Nanobody changes against a helix-hairpin-helix domain-containing protein from Methylobacteriaceae

Target sequence: MTPLAESPPLNADRSETQQASDNSGPAAVSVVDLNTASVAELNGLKGGGMIGRAIAQRRPYASVDQLLSKRVLSRSTYERIKNQVTVR

Starting nanobody (numbered sequentially, like the target): EVQLVESGGGLVQPGGSLRLSCTASGMTFDNYIMGWYRQAPGNQRELAATITSTGNTAYADSVKGRFTISRDKNTVYLQMNSLKPEDTAVYYCHLAELPEYGGSPEYWGQGTQVTVSS

Co-folded model of the target and the binder:
């Protein structure tokens, strides 16, 4: 769970996340929770730009794909950031 | 210090209804997002419903239209209608502080069993 931020509780994630997170840059970045992350954290998502306020203003989310179904992000922006975020 | 008291679970037939409640005590939770997670045997825990301090809600697709989350001060409720066998799970109350107010630790209930079976 916890420092476990880079090992989410999904069964495959423990080994897959550790080995396959190259899209997140040179060091693994903690997965950011859509419902509780700060605007600053959300603005730091790789490839997202200044999306933090837009995300925070349309909280809450029950799944990551609600960024699209609630029309919070464009599909292109969503595709770039979807693996960096979660709903805890 | 902080205590969560969950209630309302049980055994119900398909098509039935249950109302879960979770009361938090020990402090004021005005700046918290509240929710209900569920975990069926062999599955990962999933968020079923959540509600912000301003009353905005979100639901998992699997429960949308059947479940309604609401809150009153430090109590969060989940009205579950048209229950199906796949709703069988342990349901956990969850509270997390919004980051604008500190982003302190989150709190989890001990879980309440909901069983939907003929």
């Amino acid at each position: 769970m916890t420092p476990l931020a880079e090992s989410p509780p999904l069964n495959a994630d423990r080994s897959e996340t550790q080995q396959a997170s190259d899209n997140s840059g040179p060091a693994a970045v903690s997965v950011v929770d859509l419902n509780t992350a700060s605007v600053a954290e959300l603005n730091g998502l790789k490839g997202g730009g200044m999306i933090g306020r837009a995300i925070a203003q349309r909280r809450p989310y029950a799944s990551v794909d609600q960024l699209l179904s609630k029309r919070v992000l464009s599909r292109s922006t969503y595709e770039r950031i979807k693996n960096q975020v979660t709903v805890r | 210090e902080v205590q969560l008291v969950e209630s309302g679970g049980g055994l119900v037939q398909p098509g039935g209804s249950l109302r879960l409640s979770c009361t938090a005590s020990g402090m004021t939770f005005d700046n918290y997002i509240m929710g209900w997670y569920r975990q069926a045997p062999g599955n990962q825990r999933e968020l079923a419903a959540t509600i912000t301090s301003t009353g905005n809600t979100a639901y998992a697709d699997s429960v949308k239209g059947r479940f309604t989350i609401s809150r009153d001060k430090n109590t969060v409720y989940l009205q579950m209608n048209s229950l199906k066998p796949e709703d069988t799970a342990v349901y956990y109350c969850h509270l997390a502080e919004l980051p604008e107010y500190g982003g302190s630790p989150e709190y989890w209930g001990q879980g309440t069993q909901v069983t939907v079976s003929s």

All structures and outcomes here are computed predictions, not laboratory measurements.

Step 1. Problem: I can only afford variants predicted to bind better. Does Thr57→Trp, in the binder's CDR2 loop, qualify? Solution: It doesn't; predicted binding is flat. Threonine only grazes the target's Pro60 and Lys70, and tryptophan does the same. The large ring could bury much more surface, but it finds no closer fit here. The starting design remains the current lead.

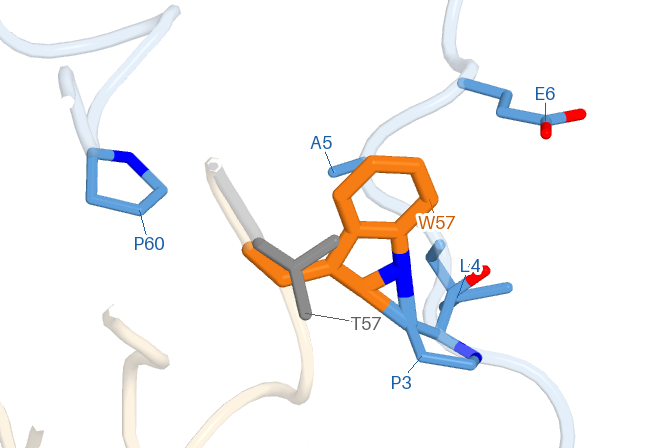
Thr57→Trp near target Pro60 and Pro3 to Glu6, with the old binder laid onto the new pose, the old side chain gray, the new one orange and target residues blue. The close-ups each come from a single predicted structure, whose polar contacts are dashed; the text goes by what most predictions agree on, which may be fewer bonds.

Step 2. Problem: Is the variant with Thr50→Phe, in CDR2, expected to bind the target worse than the current lead? Solution: Yes, worse. Threonine rests against Pro60 in a target loop, whereas the phenylalanine variant cannot be placed reliably on the target. Aromatic rings often stack well on proline, but this one probably needs more room than the site offers. The change is dropped.

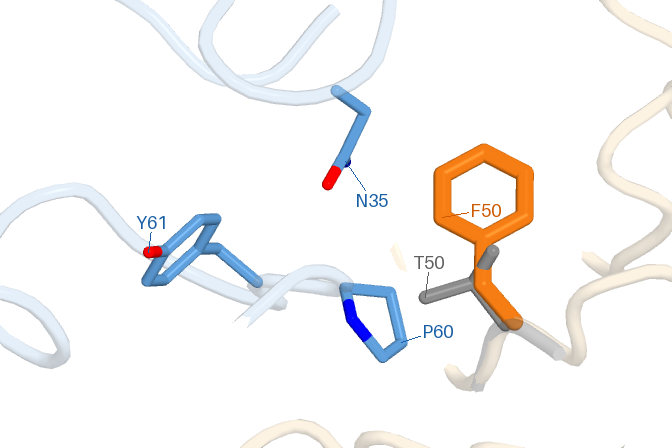
Thr50→Phe with target Asn35, Pro60 and Tyr61, the variant laid onto the earlier design's pose.

Step 3. Problem: If you tried Phe29→Tyr in the binder's CDR1, what would you anticipate for binding? Solution: A predicted improvement. Neither residue keeps a steady contact with the target, but the binder shifts. In its CDR3, Pro99 leaves target Thr36, Ala37 and Ser38, while Ser104 gains a hydrogen bond to the backbone of target Thr36. The added hydroxyl presumably acts indirectly, perhaps through how the binder's loops settle. This variant becomes the current lead.

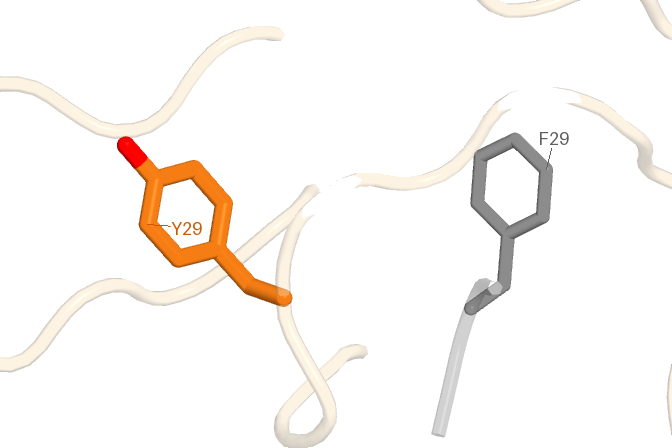
Phe29→Tyr, with the old binder laid onto the new pose and no target residue close enough to draw.

Step 4. Problem: Evaluate the effect of Leu98→Lys, in CDR3, on the binder's predicted affinity. Solution: It decreases sharply. Leucine packs against target Thr36, and with lysine there is no dependable binding pose. A branched nonpolar side chain suits threonine's methyl group, while a charged amine is costly to shield from water, which may explain the loss. Leu98 stays.

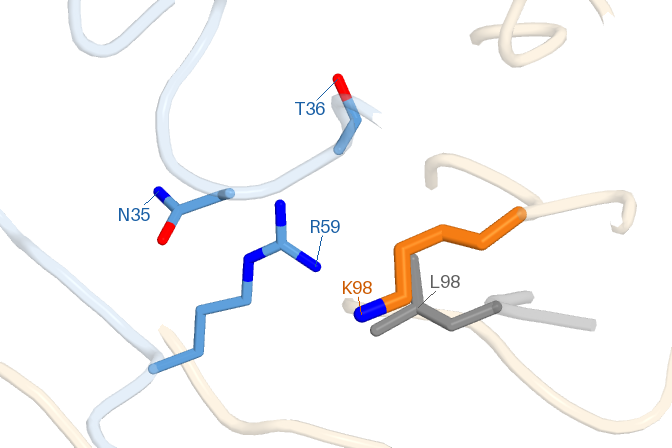
Leu98→Lys with target Asn35, Thr36 and Arg59.

Step 5. Problem: My budget covers only predicted gains. Does Glu106→Asp, in CDR3, make the cut? Solution: It doesn't; modelled binding holds level. Both acids form a salt bridge with target Arg88, although aspartate is one carbon shorter. The pose adjusts: binder Ala96 meets target Thr36, binder Tyr101 meets target Val39 and Ala56, and binder Ser104 loses its hydrogen bond to the Thr36 backbone. These gains and losses seem to cancel, and Glu106 stays.

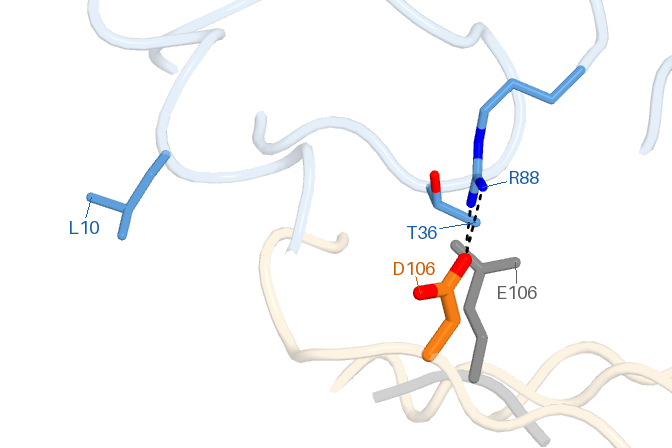
Glu106→Asp with target Leu10, Thr36 and Arg88.

Step 6. Problem: Is the Thr52→Pro variant, changed in CDR2, predicted to bind worse? Solution: Yes, much worse. Threonine lies against target Arg59 and Pro60, but the proline variant has no convincing placement. Proline removes both the hydroxyl and the backbone NH and restricts the chain's angles, so it may distort the loop that meets those residues. The current lead is unchanged.

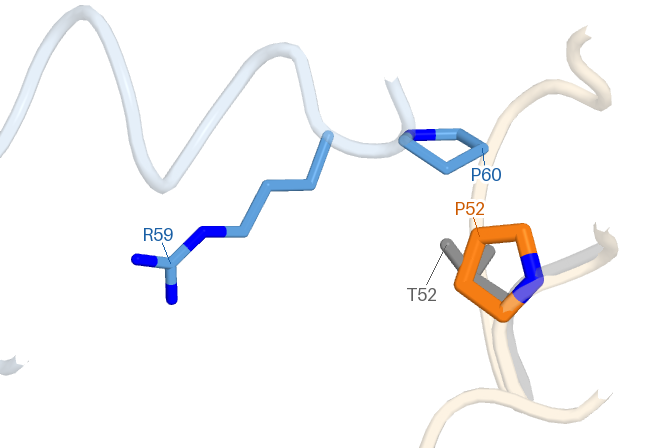
Thr52→Pro with target Arg59 and Pro60, the variant laid onto the earlier design's pose.

Step 7. Problem: What outcome for binding would you expect from Ala58→Pro in CDR2? Solution: A steep predicted decline. Alanine nestles against three consecutive target loop residues, Pro60, Tyr61 and Ala62. With proline, the way the proteins meet becomes uncertain. Its ring adds bulk and constrains the backbone, and either could spoil so close a fit. Ala58 is retained.

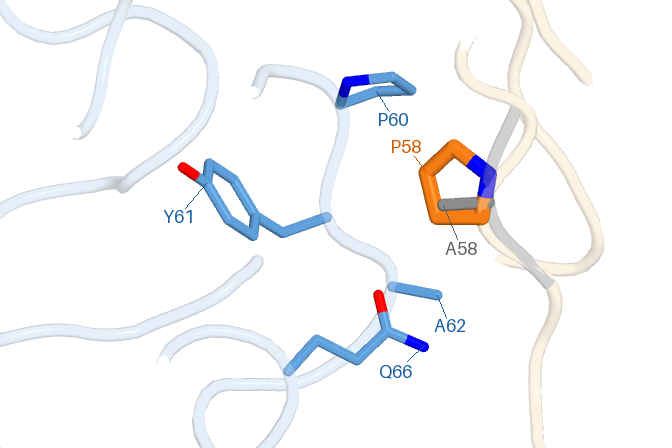
Ala58→Pro with target Pro60, Tyr61, Ala62 and Gln66, the variant laid onto the earlier design's pose.

Step 8. Problem: Assess how Ala58→Phe, at the same binder position, affects computed affinity. Solution: It falls a long way. Alanine's packing against target Pro60, Tyr61 and Ala62 gives way to an unreliable pose. Phenylalanine is nonpolar and lacks proline's backbone restriction, so size is the likelier problem: a benzyl group probably cannot fit where a methyl sits. The change is discarded.

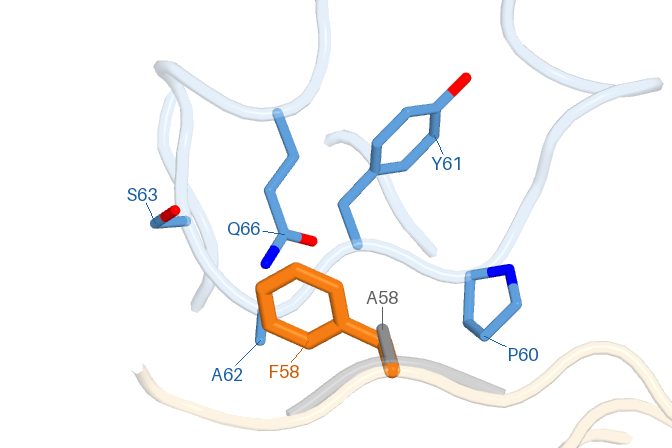
Ala58→Phe with target Pro60 to Ser63 and Gln66, the variant laid onto the earlier design's pose.

Step 9. Problem: I can pay only for variants expected to improve binding. Is Tyr59→Lys, in CDR2, one of them? Solution: It isn't; predicted binding is about the same. In the current lead, the binder's Tyr59 just brushes target Ala62 and Gln66, and lysine does likewise. Trading an aromatic ring for a positive charge with so little effect suggests that this side chain stays largely outside the interface. Tyr59 remains.

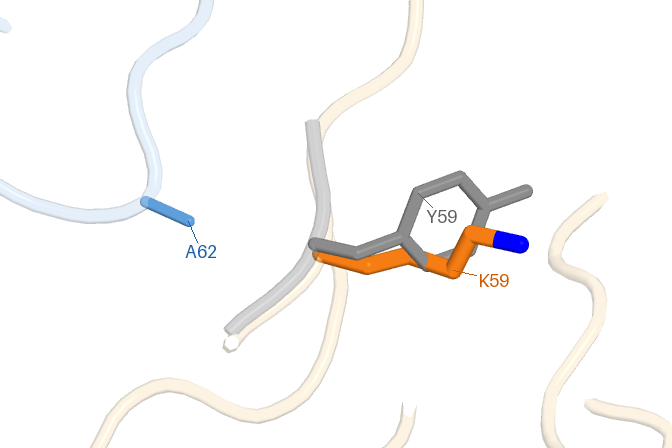
Tyr59→Lys with target Ala62.

Step 10. Problem: Should the binder with Ala58→Trp in CDR2 bind worse, according to the prediction? Solution: Yes, far worse. Tryptophan puts the largest side chain where alanine fits against target Pro60, Tyr61 and Ala62, and no trustworthy complex emerges. As with phenylalanine, crowding is the likely cause, since extra nonpolar surface helps only where there is space for it. The current lead stands.

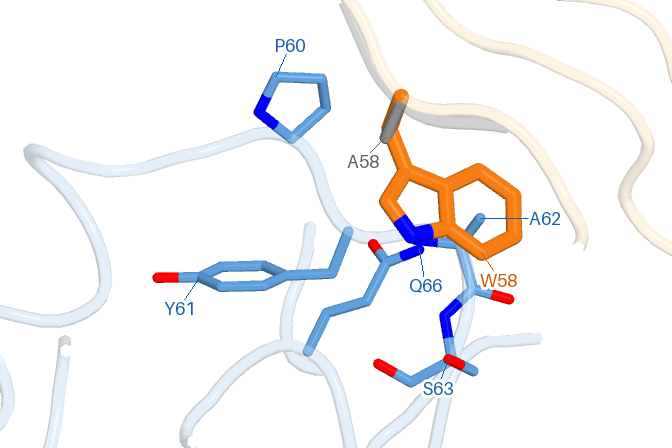
Ala58→Trp with target Pro60 to Ser63 and Gln66, the variant laid onto the earlier design's pose.

Step 11. Problem: If you made Tyr59→Ser in the binder's CDR2, what would you anticipate? Solution: Essentially no change in predicted binding. Tyrosine lightly touches target Ala62 and Gln66, while the small, polar serine reaches only Ala62. Neither the ring nor the glancing contact with Gln66 appears to contribute much. The change is not carried forward.

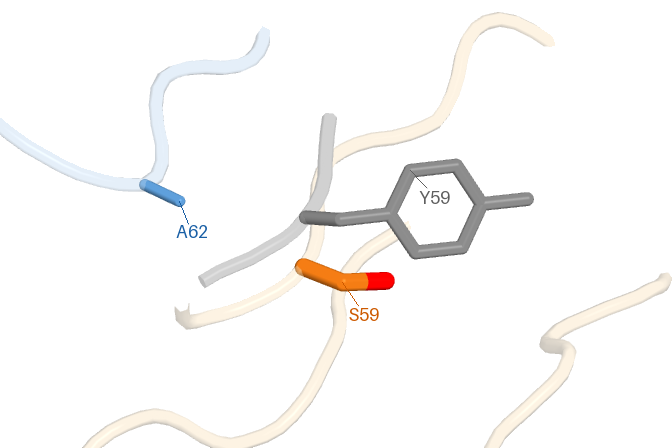
Tyr59→Ser with target Ala62.

Step 12. Problem: Evaluate the effect of Tyr59→Ala, again in CDR2, on modelled affinity. Solution: There is no discernible effect. Alanine keeps the same faint contacts with target Ala62 and Gln66 that tyrosine makes. With aromatic, charged, polar and minimal side chains all faring alike, whatever this position offers probably comes from its backbone. The current lead keeps tyrosine.

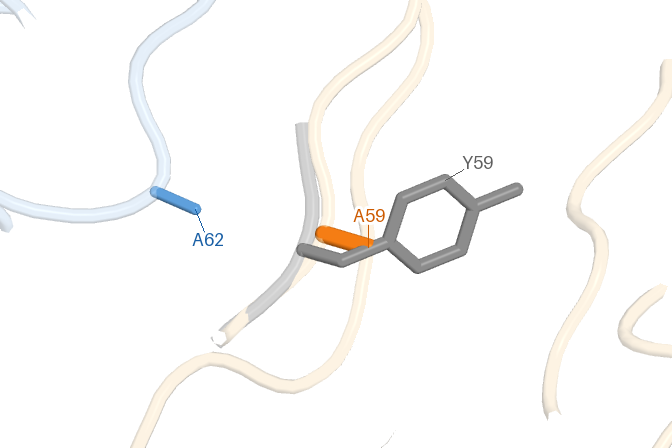
Tyr59→Ala with target Ala62.

Step 13. Problem: Only a predicted improvement justifies the expense. Does Ala58→Val in CDR2 qualify? Solution: It doesn't; predicted binding drops heavily. Valine adds just two methyl groups, yet the fit against target Pro60, Tyr61 and Ala62 is replaced by an uncertain pose. It branches right next to the backbone, where space seems tight. Every replacement tried here is larger than alanine and fares badly, which points to a strict size limit. Ala58 stays.

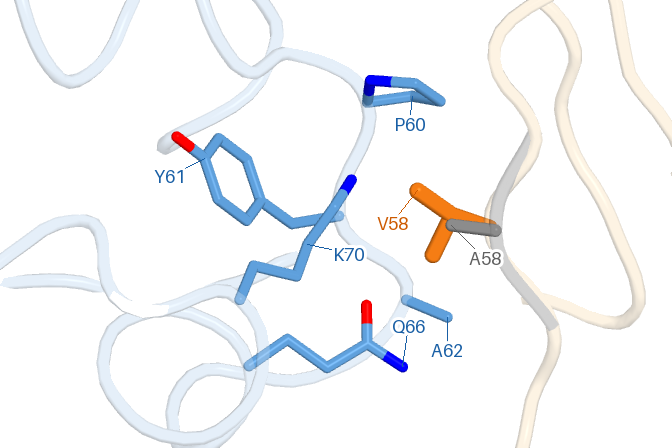
Ala58→Val with target Pro60 to Ala62, Gln66 and Lys70, the variant laid onto the earlier design's pose.

Step 14. Problem: Is the variant with Ile33→Trp, in CDR1, predicted to bind the target worse? Solution: Yes, by a wide margin. Isoleucine contacts both Asn35 and Pro60 of the target, spanning two loop segments. The tryptophan variant settles into no credible pose, perhaps because the broad, rigid ring cannot fit where a compact aliphatic group does. Ile33 is kept.

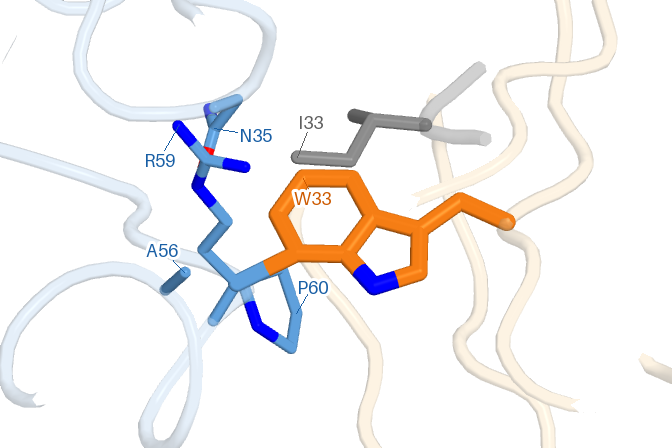
Ile33→Trp with target Asn35, Ala56, Arg59 and Pro60.

Step 15. Problem: If you tried Thr57→Trp in CDR2 of the current lead, which now carries Tyr29, what would you anticipate? Solution: An improvement in predicted binding. Both threonine and tryptophan still only skim target Pro60 and Lys70, so the contacts do not explain the gain. The same change is neutral in step 1; the difference may reflect the pose that comes with Tyr29, or variability in the prediction. The variant with Tyr29 and Trp57 becomes the current lead.

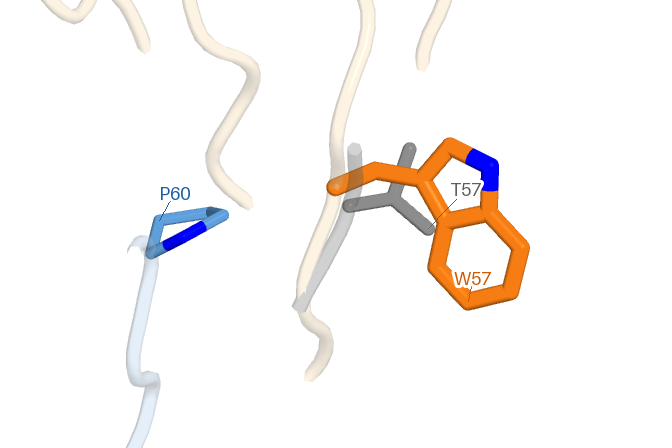
Thr57→Trp with target Pro60.

Step 16. Problem: Judge the effect of Thr50→Pro, in CDR2, on the binder's predicted affinity. Solution: It increases greatly. Proline packs against target Pro60 just as threonine does, and the only other difference in contacts is that Leu47, in the binder's framework, leaves target Ala62. No new contact accounts for the gain. Plausibly a compact nonpolar ring suits Pro60 better than a hydroxyl-bearing side chain, without the bulk of the phenylalanine in step 2, and it may also stiffen the binder. Pro50 joins Tyr29 and Trp57 in the current lead.

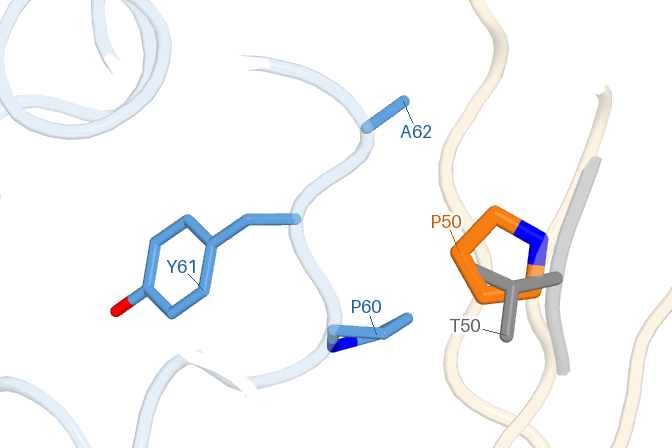
Thr50→Pro with target Pro60, Tyr61 and Ala62.

Step 17. Problem: I have budget only for variants predicted to bind better. Does Thr52→Leu in CDR2 qualify? Solution: It doesn't; predicted binding goes down steeply. Leucine still lies against target Arg59 and Pro60, but the binder shifts, so touching the same residues does not guarantee the same fit. Both leucine and the proline of step 6 lack threonine's hydroxyl and differ from it in shape, suggesting that its polarity, its form or both matter. Thr52 stays.

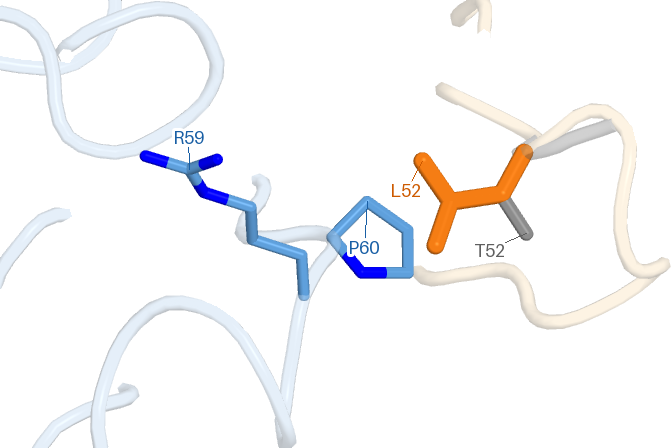
Thr52→Leu with target Arg59 and Pro60, the old binder laid onto the new pose.

The best design overall comes from step 16 and carries Phe29→Tyr, Thr50→Pro and Thr57→Trp. It is predicted to bind far better than the starting nanobody, and its interface is modelled with confidence.

Final sequence: EVQLVESGGGLVQPGGSLRLSCTASGMTYDNYIMGWYRQAPGNQRELAAPITSTGNWAYADSVKGRFTISRDKNTVYLQMNSLKPEDTAVYYCHLAELPEYGGSPEYWGQGTQVTVSS

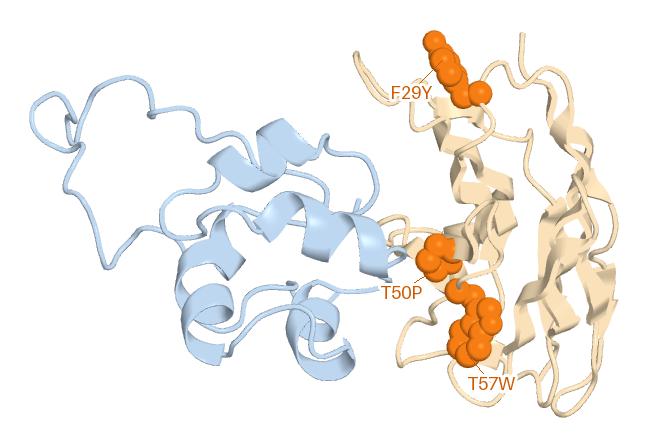
The whole final complex, with the target pale blue, the binder pale orange and the side chains that differ from the start as orange spheres.

Against this target, the predictions favor compact side chains fitted closely around the loop from Arg59 to Ala62. In the binder, that means proline at 50 against target Pro60, threonine at 52 against Arg59 and Pro60, and alanine at 58 against Pro60 and Tyr61. On the neighboring target loop, they favor aliphatic side chains, with binder Ile33 on Asn35 and Leu98 on Thr36, where binder Ser104 also hydrogen-bonds to the backbone.

The binder's framework holds the target's tail: Leu47 rests on Val87, and Tyr37 packs against Arg88 and hydrogen-bonds to its backbone. Neither binder position is varied, nor is binder Asp61, which sits near the like-charged target Asp65. Binder position 59 hydrogen-bonds through its backbone to target Gln66 in the final model and tolerates every side chain tried, while either acid serves at 106. Tyr29 and Trp57 are favored too, though direct contacts explain neither.

The predictions argue against bulky aromatics at binder positions 33 and 50, proline or leucine at 52, lysine at 98, and anything larger than alanine at 58.